A tryptophan on a strand was the landmark of this site on a phage tail terminator-like protein from Pseudovibrio. On one side of it lay a helix bearing tyrosine, methionine and glutamine; on the other lay loops with prolines and acidic side chains. A minibinder of 67 residues addressed this surface through a loop and its third helix. All structures and outcomes described here were predicted by computation, and none was checked by experiment.

Target sequence: MSENSIYMALGEHLQTLTLPPIIEGIVWAGYPTGAQPENYLYVQMLPNNPVTNSVGGTGGQLRGLWQVDVVLLRAPDKGPYEAREVAEAIRRHYSGQKLYRDGRQIIIPSIPTIAPPLIEGAYITVPVTIEYQSPIYEA

Starting binder: MSLEEIIEEAERLLDEEDYDGAVEFFEDLIEEEGPANLFPPTPEGQELQMLYFRARRARRRARARRQ

Here is the predicted structure of the unmutated complex.
């Protein structure tokens, strides 16, 4: 229902970004993907508890995190700097956006957060965390 | 073109090792349809986008071998 409209809006918006050439794939969490590319975005929606008005019925909001992880296979010229360049492109693409889908507005209320690089084996990951909100009309 | 026709044409170009042609085919479709319409965040869109990224990787690798 509304969660899928939010997912589609955020996912469709990502697809309008001209990806830096270093990125070779997008992996949407929860779907089978086959072989992993070396350098990719890992994307997931993390819904949080809705905000509700328990007294006046004045509405509320669906909310959560749209997380886009920049995942690179490390090399001498492919590390934190390169990962952060991709992360910055994603942050710029979502900053201040208002998206519309299925009659709903999705708002990016904050500047997306770029977390410190995580190094796990041969990979470096830079998470980009994007808060979202979507108004709920009271029935 | 249907999704099946797009996949078939992309796979044909890749099989012929016409990587420049395969990338151009996808980029023409992107300009015509828009990237969000061509590659929605669904299993069908993901499959198609994976072919596009494979074509780009193959072109990049082929160009590197010529240098």
């Amino acid at each position: 229902m509304s969660e899928n409209s939010i997912y589609m809006a955020l996912g469709e918006h990502l697809q309008t970004l001209t990806l830096p050439p270093i990125i070779e794939g997008i992996v949407w969490a929860g779907y089978p993907t086959g072989a992993q590319p070396e350098n990719y975005l890992y994307v997931q929606m993390l819904p949080n508890n809705p905000v509700t008005n328990s007294v006046g019925g004045t509405g509320g909001q669906l909310r959560g995190l749209w997380q886009v992880d920049v995942v690179l296979l490390r090399a001498p010229d492919k590390g934190p700097y390169e990962a952060r360049e991709v992360a910055e492109a994603i942050r710029r693409h979502y900053s201040g956006q208002k998206l519309y889908r299925d009659g709903r507005q999705i708002i990016i209320p904050s500047i997306p957060t770029i977390a410190p690089p995580l190094i796990e084996g041969a990979y470096i990951t830079v998470p980009v965390t994007i808060e979202y909100q979507s108004p709920i009309y009271e029935a | 073109m249907s999704l099946e026709e797009i996949i078939e044409e992309a796979e044909r170009l890749l099989d012929e090792e016409d990587y420049d042609g395969a990338v151009e085919f996808f980029e023409d479709l992107i300009e015509e349809e828009g990237p969000a319409n061509l590659f929605p965040p669904t299993p069908e869109g993901q499959e198609l986008q994976m072919l596009y990224f494979r074509a780009r990787r193959a072109r990049r690798r082929a160009r590197a071998r010529r240098q």

Each step made one or more substitutions in the reference, meaning the best design up to that point, and was compared with it.

Step 1 was R57E, in helix 3. The arginine had rested against target E24 and hydrogen bonded to its backbone. The prediction classed this mutant as affinity-reducing. No reliable binding pose emerged. Reversing a charge beside an acidic residue may have been costly in this particular setting, and the starting design remained the reference.

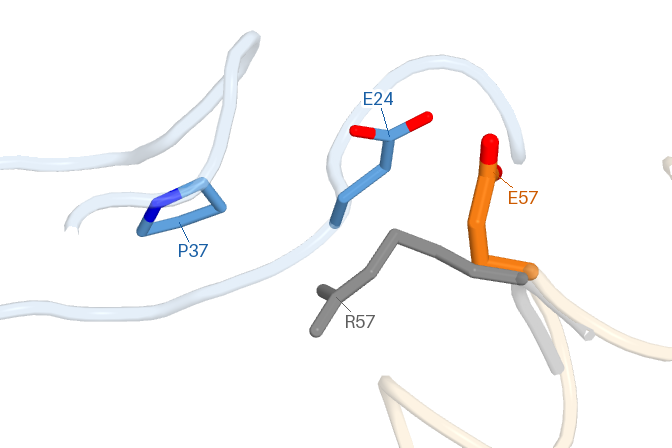
R57E overlaid on the earlier pose near target E24 and P37, with the old side chain gray, the new one orange and target residues blue. Throughout, dashed lines are the polar contacts of just the one model drawn; only those that persist from model to model count as bonds in the text.

Step 2 was P41S+M50S+R60Y. Loop residue P41 had lain against target Y7, M8, G11 and W28, with a backbone hydrogen bond to Y7. In helix 3, M50 had grazed target T33 and R60 had formed a salt bridge with target E24. The variant was predicted to lose affinity and was set aside. Its placement was uncertain. Giving up nonpolar surface and a charge pair together could account for the loss.

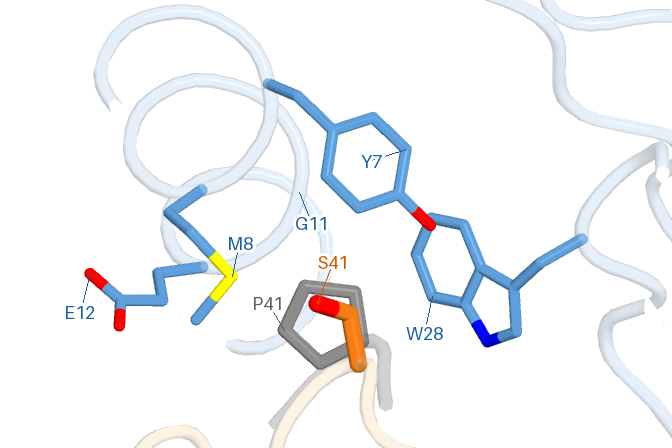
P41S overlaid on the earlier pose, with target Y7, M8, G11, E12 and W28.

Step 3 was F39L+R56K. Loop residue F39 had hydrogen bonded through its backbone to target Q15, while R56 in helix 3 had only brushed target P21. Within the binder, the pair increased modelled affinity and became the reference. L39 kept the backbone bond, and K56 bonded to the backbone of target E24. Binder Q46 gained a bond to the target W28 backbone and contact with Y31, and binder M50 settled on target T33, although binder Q49 lost its bond to target Q15. Helix 3 seemed better seated, but neither substitution could be credited separately.

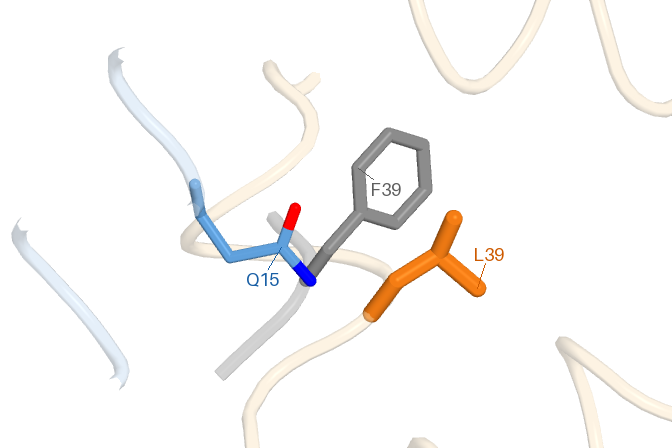
F39L beside target Q15.

Step 4 was P41A+Q46F+K56E. P41 had occupied the nonpolar patch around target M8, Q46 had touched target V27, W28 and Y31 while bonding to the W28 backbone, and K56 had bonded to target E24. Swapped into the reference, the trio severely impaired predicted binding and was dropped. No dependable pose was found. Phenylalanine cannot make the hydrogen bonds of glutamine, alanine covers less than proline, and glutamate could repel E24, so several causes were plausible.

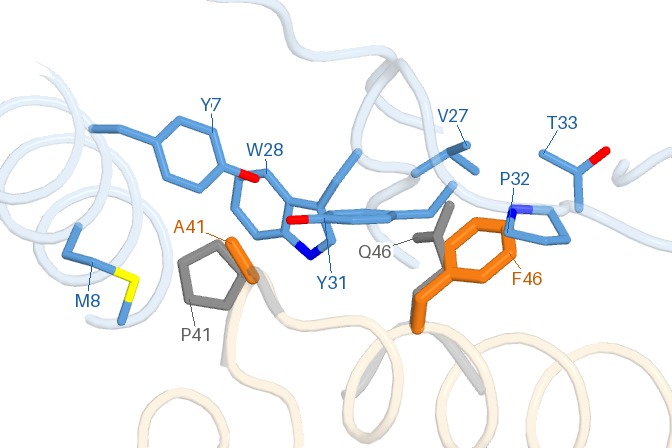
P41A and Q46F overlaid on the earlier pose, with target Y7, M8, V27, W28 and Y31.

Step 5 was A36L+P40D+P41A, all in the binder loop. A36 had skimmed target Q15, P40 had skimmed target Q15 and W28, and P41 had been seated against target Y7, M8, G11 and W28. The modelled interface was likely far worse than that of the reference, which stayed. The variant could not be placed with confidence. Proline restricts the backbone, so removing two in a row may have loosened the loop.

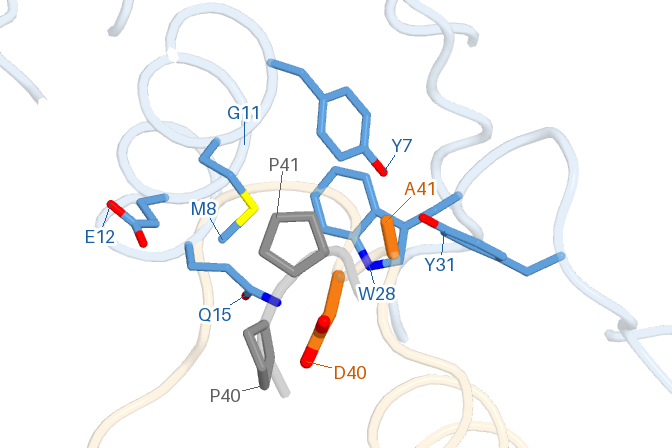
P41A and P40D overlaid on the earlier pose, with target Y7, M8, Q15 and W28.

Step 6 was P35H, at a loop proline that had made only glancing contact with target Q15. The computed classification was strongly affinity-reducing, and the proline was kept. No clear pose resulted. So light a contact did not explain the loss; the proline may have mattered more for the shape of the loop.

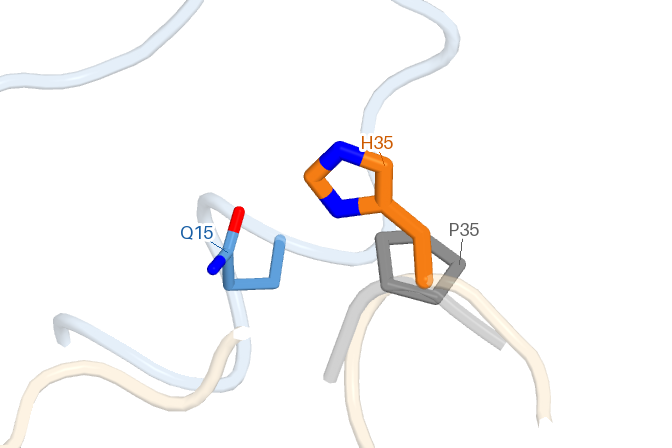
P35H near target Q15.

Step 7 was L39F+F53I. L39 had held the backbone bond to target Q15, and F53 in helix 3 had covered target E24, G25, V27 and P37. The variant was expected to lose much of its affinity and was not retained. F39 preserved the bond, whereas I53 reached only E24 and G25. Binder R57 now bonded to the target Q36 backbone and formed a salt bridge with target E38. The reduced coverage may have hurt in this background, though position 39 had changed too.

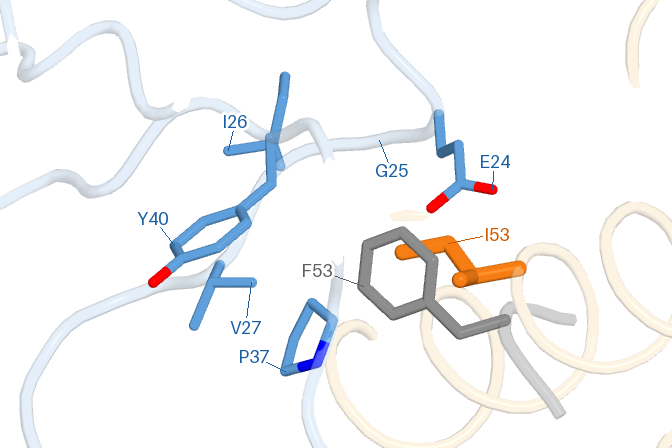
F53I among target E24, G25, I26, V27, P37 and Y40.

Step 8 was L39F+R57E. L39 had bonded to target Q15, and R57 in this reference had scarcely reached target A35 and Q36. Together the substitutions sharply decreased predicted affinity, leaving the reference unchanged. No trustworthy pose was obtained, and the old contacts offered little explanation.

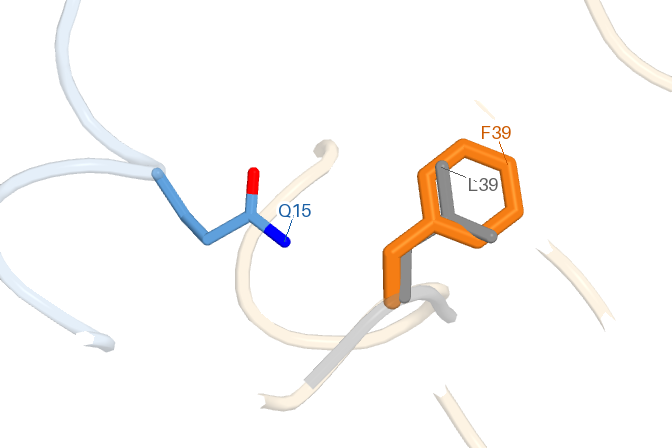
L39F next to target Q15.

Step 9 was Y52A, at a helix 3 tyrosine that had just grazed target E24. Placed in the reference, it boosted predicted binding and was carried forward. A52 had no steady contact with the target. Binder F53 gained contact with target Y40, while binder K56 lost its bond to the target E24 backbone. Removing a bulky, little-used ring may have let the helix settle differently, and alanine also suits a helix well.

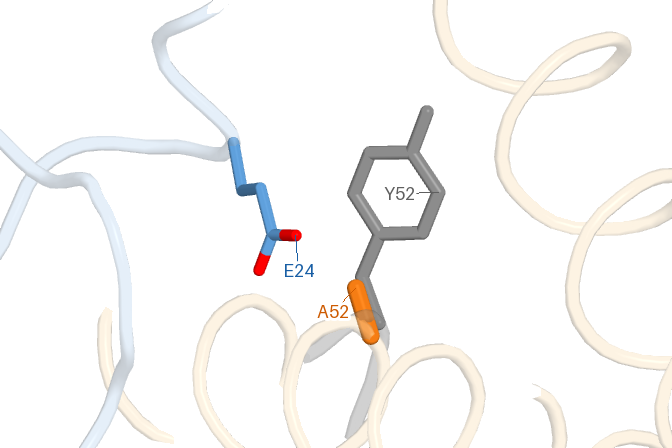
Y52A near target E24.

Step 10 was Q49N+F53I+R57E, all in helix 3. Q49 had touched target G25 and bonded to the I26 backbone, F53 had spread over target E24, G25, V27, P37 and Y40, and R57 had barely met target A35. The computed interface was likely better than that of the reference, and the variant took its place.

The shorter N49 kept the I26 bond, and I53 sat on G25 and P37. E57 lay against target E38 and bonded to its backbone, despite the like charge of target E24 nearby. Binder R61 gained a salt bridge with target E38, binder M50 met target P37, and binder A36 met target E12. F53I and R57E had both appeared in losing variants, so their effects seemed to depend on context. Smaller side chains at 49, 52 and 53 may have allowed a fit that accommodated the glutamate.

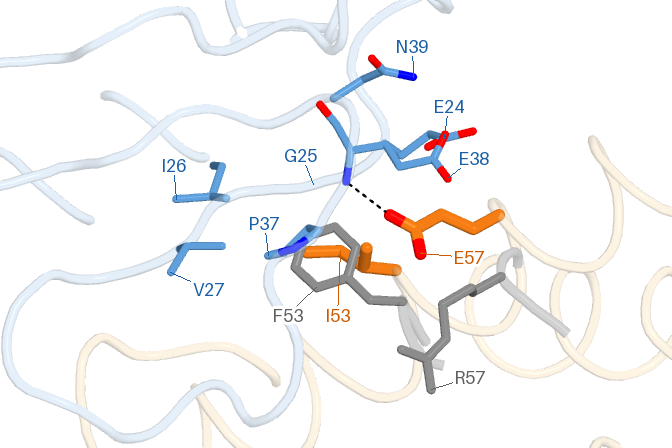
F53I and R57E with target E24, G25, P37 and E38.

Step 11 was P40D+R61L. P40 had lightly touched target M8, Q15 and W28, and R61 had paired with target E38. The mutant was classed as strongly affinity-reducing in the prediction and was discarded. Its pose was unresolved. Leucine cannot form a salt bridge, and aspartate may have unsettled the loop, as was also possible in step 5.

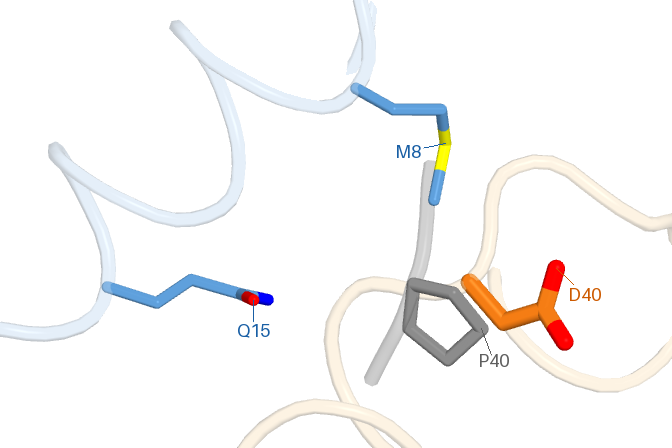
P40D overlaid on the earlier pose near target M8 and Q15.

Step 12 was N49E+R60E. N49 had bonded to the target I26 backbone, and R60 had formed salt bridges with target E24 and E38. A large loss of affinity was predicted, so the reference held. No convincing pose appeared. Glutamate at 60 would face acidic partners, and at 49 it would lack the amide that can donate a hydrogen bond to a backbone carbonyl.

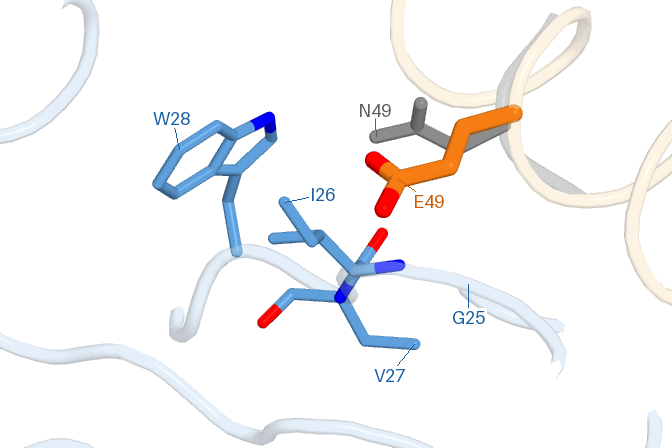
N49E overlaid on the earlier pose, with target G25, I26, V27 and W28.

Step 13 was P43E, near the start of helix 3, where the proline had rested on target Y31. Within the binder, this greatly decreased modelled affinity and was not adopted. The complex had no well-defined arrangement. Proline rings sit well against aromatic rings, and a flexible, charged glutamate was probably a poor replacement.

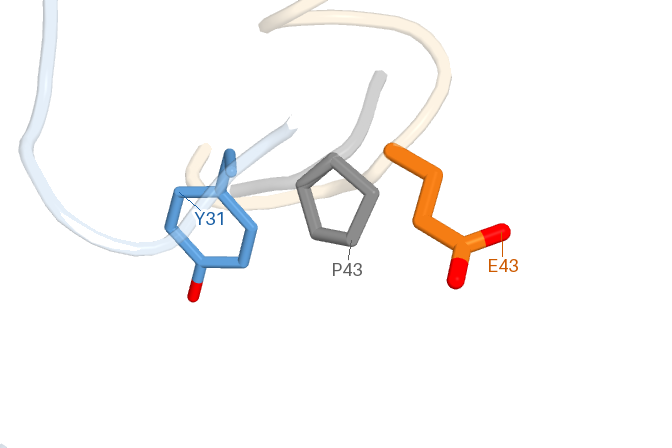
P43E overlaid on the earlier pose beside target Y31.

Step 14 was N49F+M50V. N49 had supplied the bond to target I26, and M50 had lain across target T33 and P37. Swapped into the reference, the pair badly impaired computed binding and was rejected. The pose was again uncertain. Phenylalanine may have crowded the strand while losing the bond, and valine may have been too short to replace methionine.

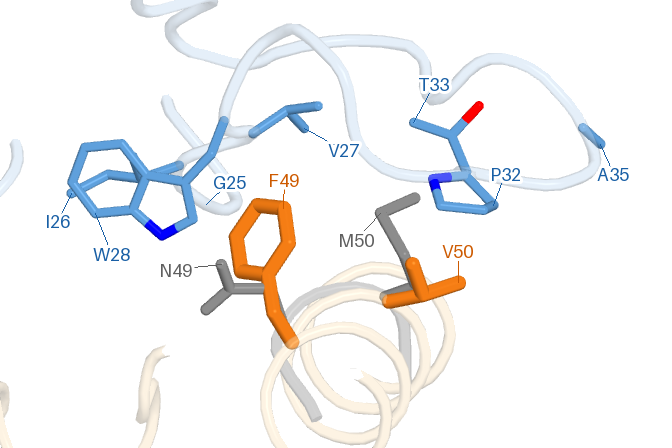
N49F and M50V overlaid on the earlier pose, with target I26, V27, W28 and T33.

Step 15 was L39I+I53V+R60V. L39 had bonded to target Q15, I53 had covered target G25 and P37, and R60 had bridged target E24 and E38. The predicted interface was likely much poorer than that of the reference, which was kept. No firm pose was available. Losing the arginine's charge was a plausible cause, although the other substitutions could have contributed.

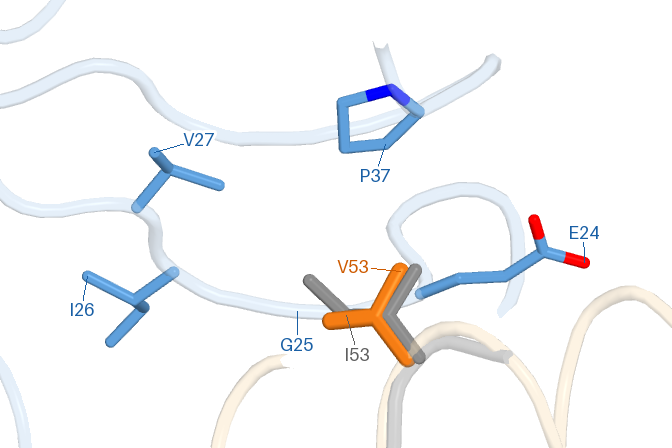
I53V overlaid on the earlier pose, with target E24, G25, V27 and P37.

Step 16 was Q46R+R60Y+R61Y. Q46 had nestled against target V27, W28 and Y31, bonding to the backbones of the latter two. R60 had paired with target E24 and E38, and R61 with E38. The modelled classification was strongly affinity-reducing, and the variant went no further. It lacked a reliable pose. Arginine may have overfilled the glutamine's niche, while neutral tyrosines could not replace the salt bridges.

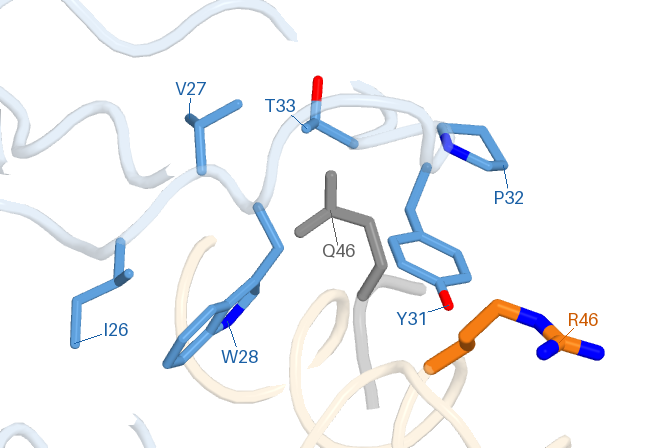
Q46R among target V27, W28, Y31 and T33.

Step 17 was A36V+L39I+P41W. In the loop, A36 had touched target E12, L39 had bonded to target Q15, and P41 had fitted against target Y7, M8 and W28. The variant was predicted to lose affinity by a wide margin and was passed over. Its position remained doubtful. Tryptophan may have been too large for the proline's seat, and side chains branched close to the backbone may have strained the loop.

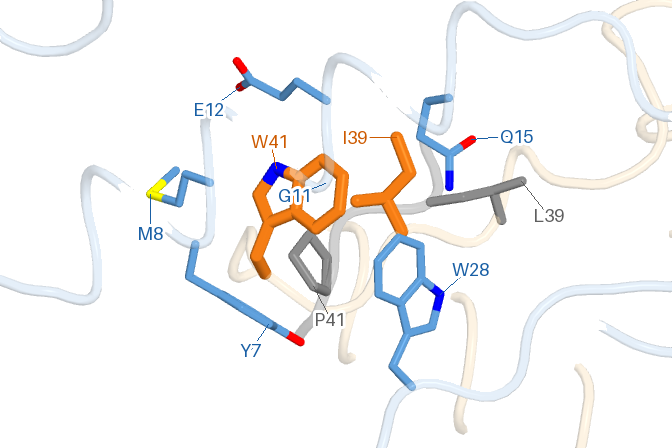
P41W and L39I with target Y7, M8, E12, Q15 and W28.

Step 18 was L39F+K56R. L39 had made its backbone bond to target Q15, and K56 had leaned on target E24. Within the binder, the pair increased predicted affinity and became the reference. The F39 backbone bonded to both target Q15 and W28, and R56 lay against E24 and bonded to its backbone. This reversed step 3, and L39F had also featured in two losing variants. The remodelled helix may have changed which residues fitted best, though the pair was not separated.

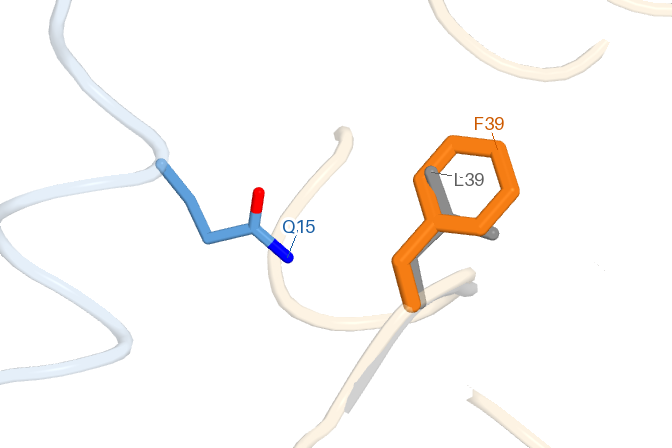
L39F alongside target Q15.

That variant was the best overall, with a confidently modelled interface and far better predicted binding than the start. Its net substitutions were Q49N+Y52A+F53I+R57E.

Final binder: MSLEEIIEEAERLLDEEDYDGAVEFFEDLIEEEGPANLFPPTPEGQELNMLAIRAREARRRARARRQ

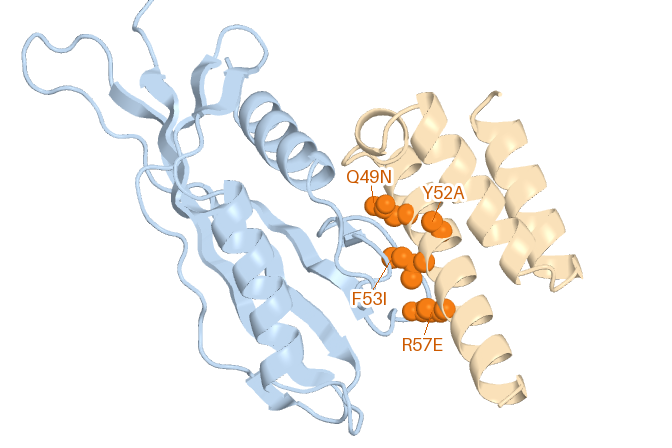
The whole final complex, with the target pale blue, the binder pale orange and side chains that differ from the start as orange spheres.

The predictions favored a proline-rich binder loop against the target's helix and aromatic residues: P35 at Q15, P41 on Y7, M8 and W28, and the backbones of F39 and P40 bonded to W28, followed by P43 on Y31. Along helix 3, they favored neutral amides at 46 and 49 to bond with the target backbone at W28, Y31 and I26. Nonpolar M50 and I53 covered target T33, G25 and P37, beside a small residue at binder position 52. Arginines at 56, 60 and 61 met the acidic target residues E24 and E38, while glutamate at 57 was favored only together with other substitutions.

The predictions argued against replacing the interface prolines, putting bulky or charged residues in place of the amides, and removing positive charge at 60 or 61. Only the preferences at 35, 43 and 52, and the cost of R57E in the starting design, rested on single substitutions; the rest were inferred from combinations and contacts.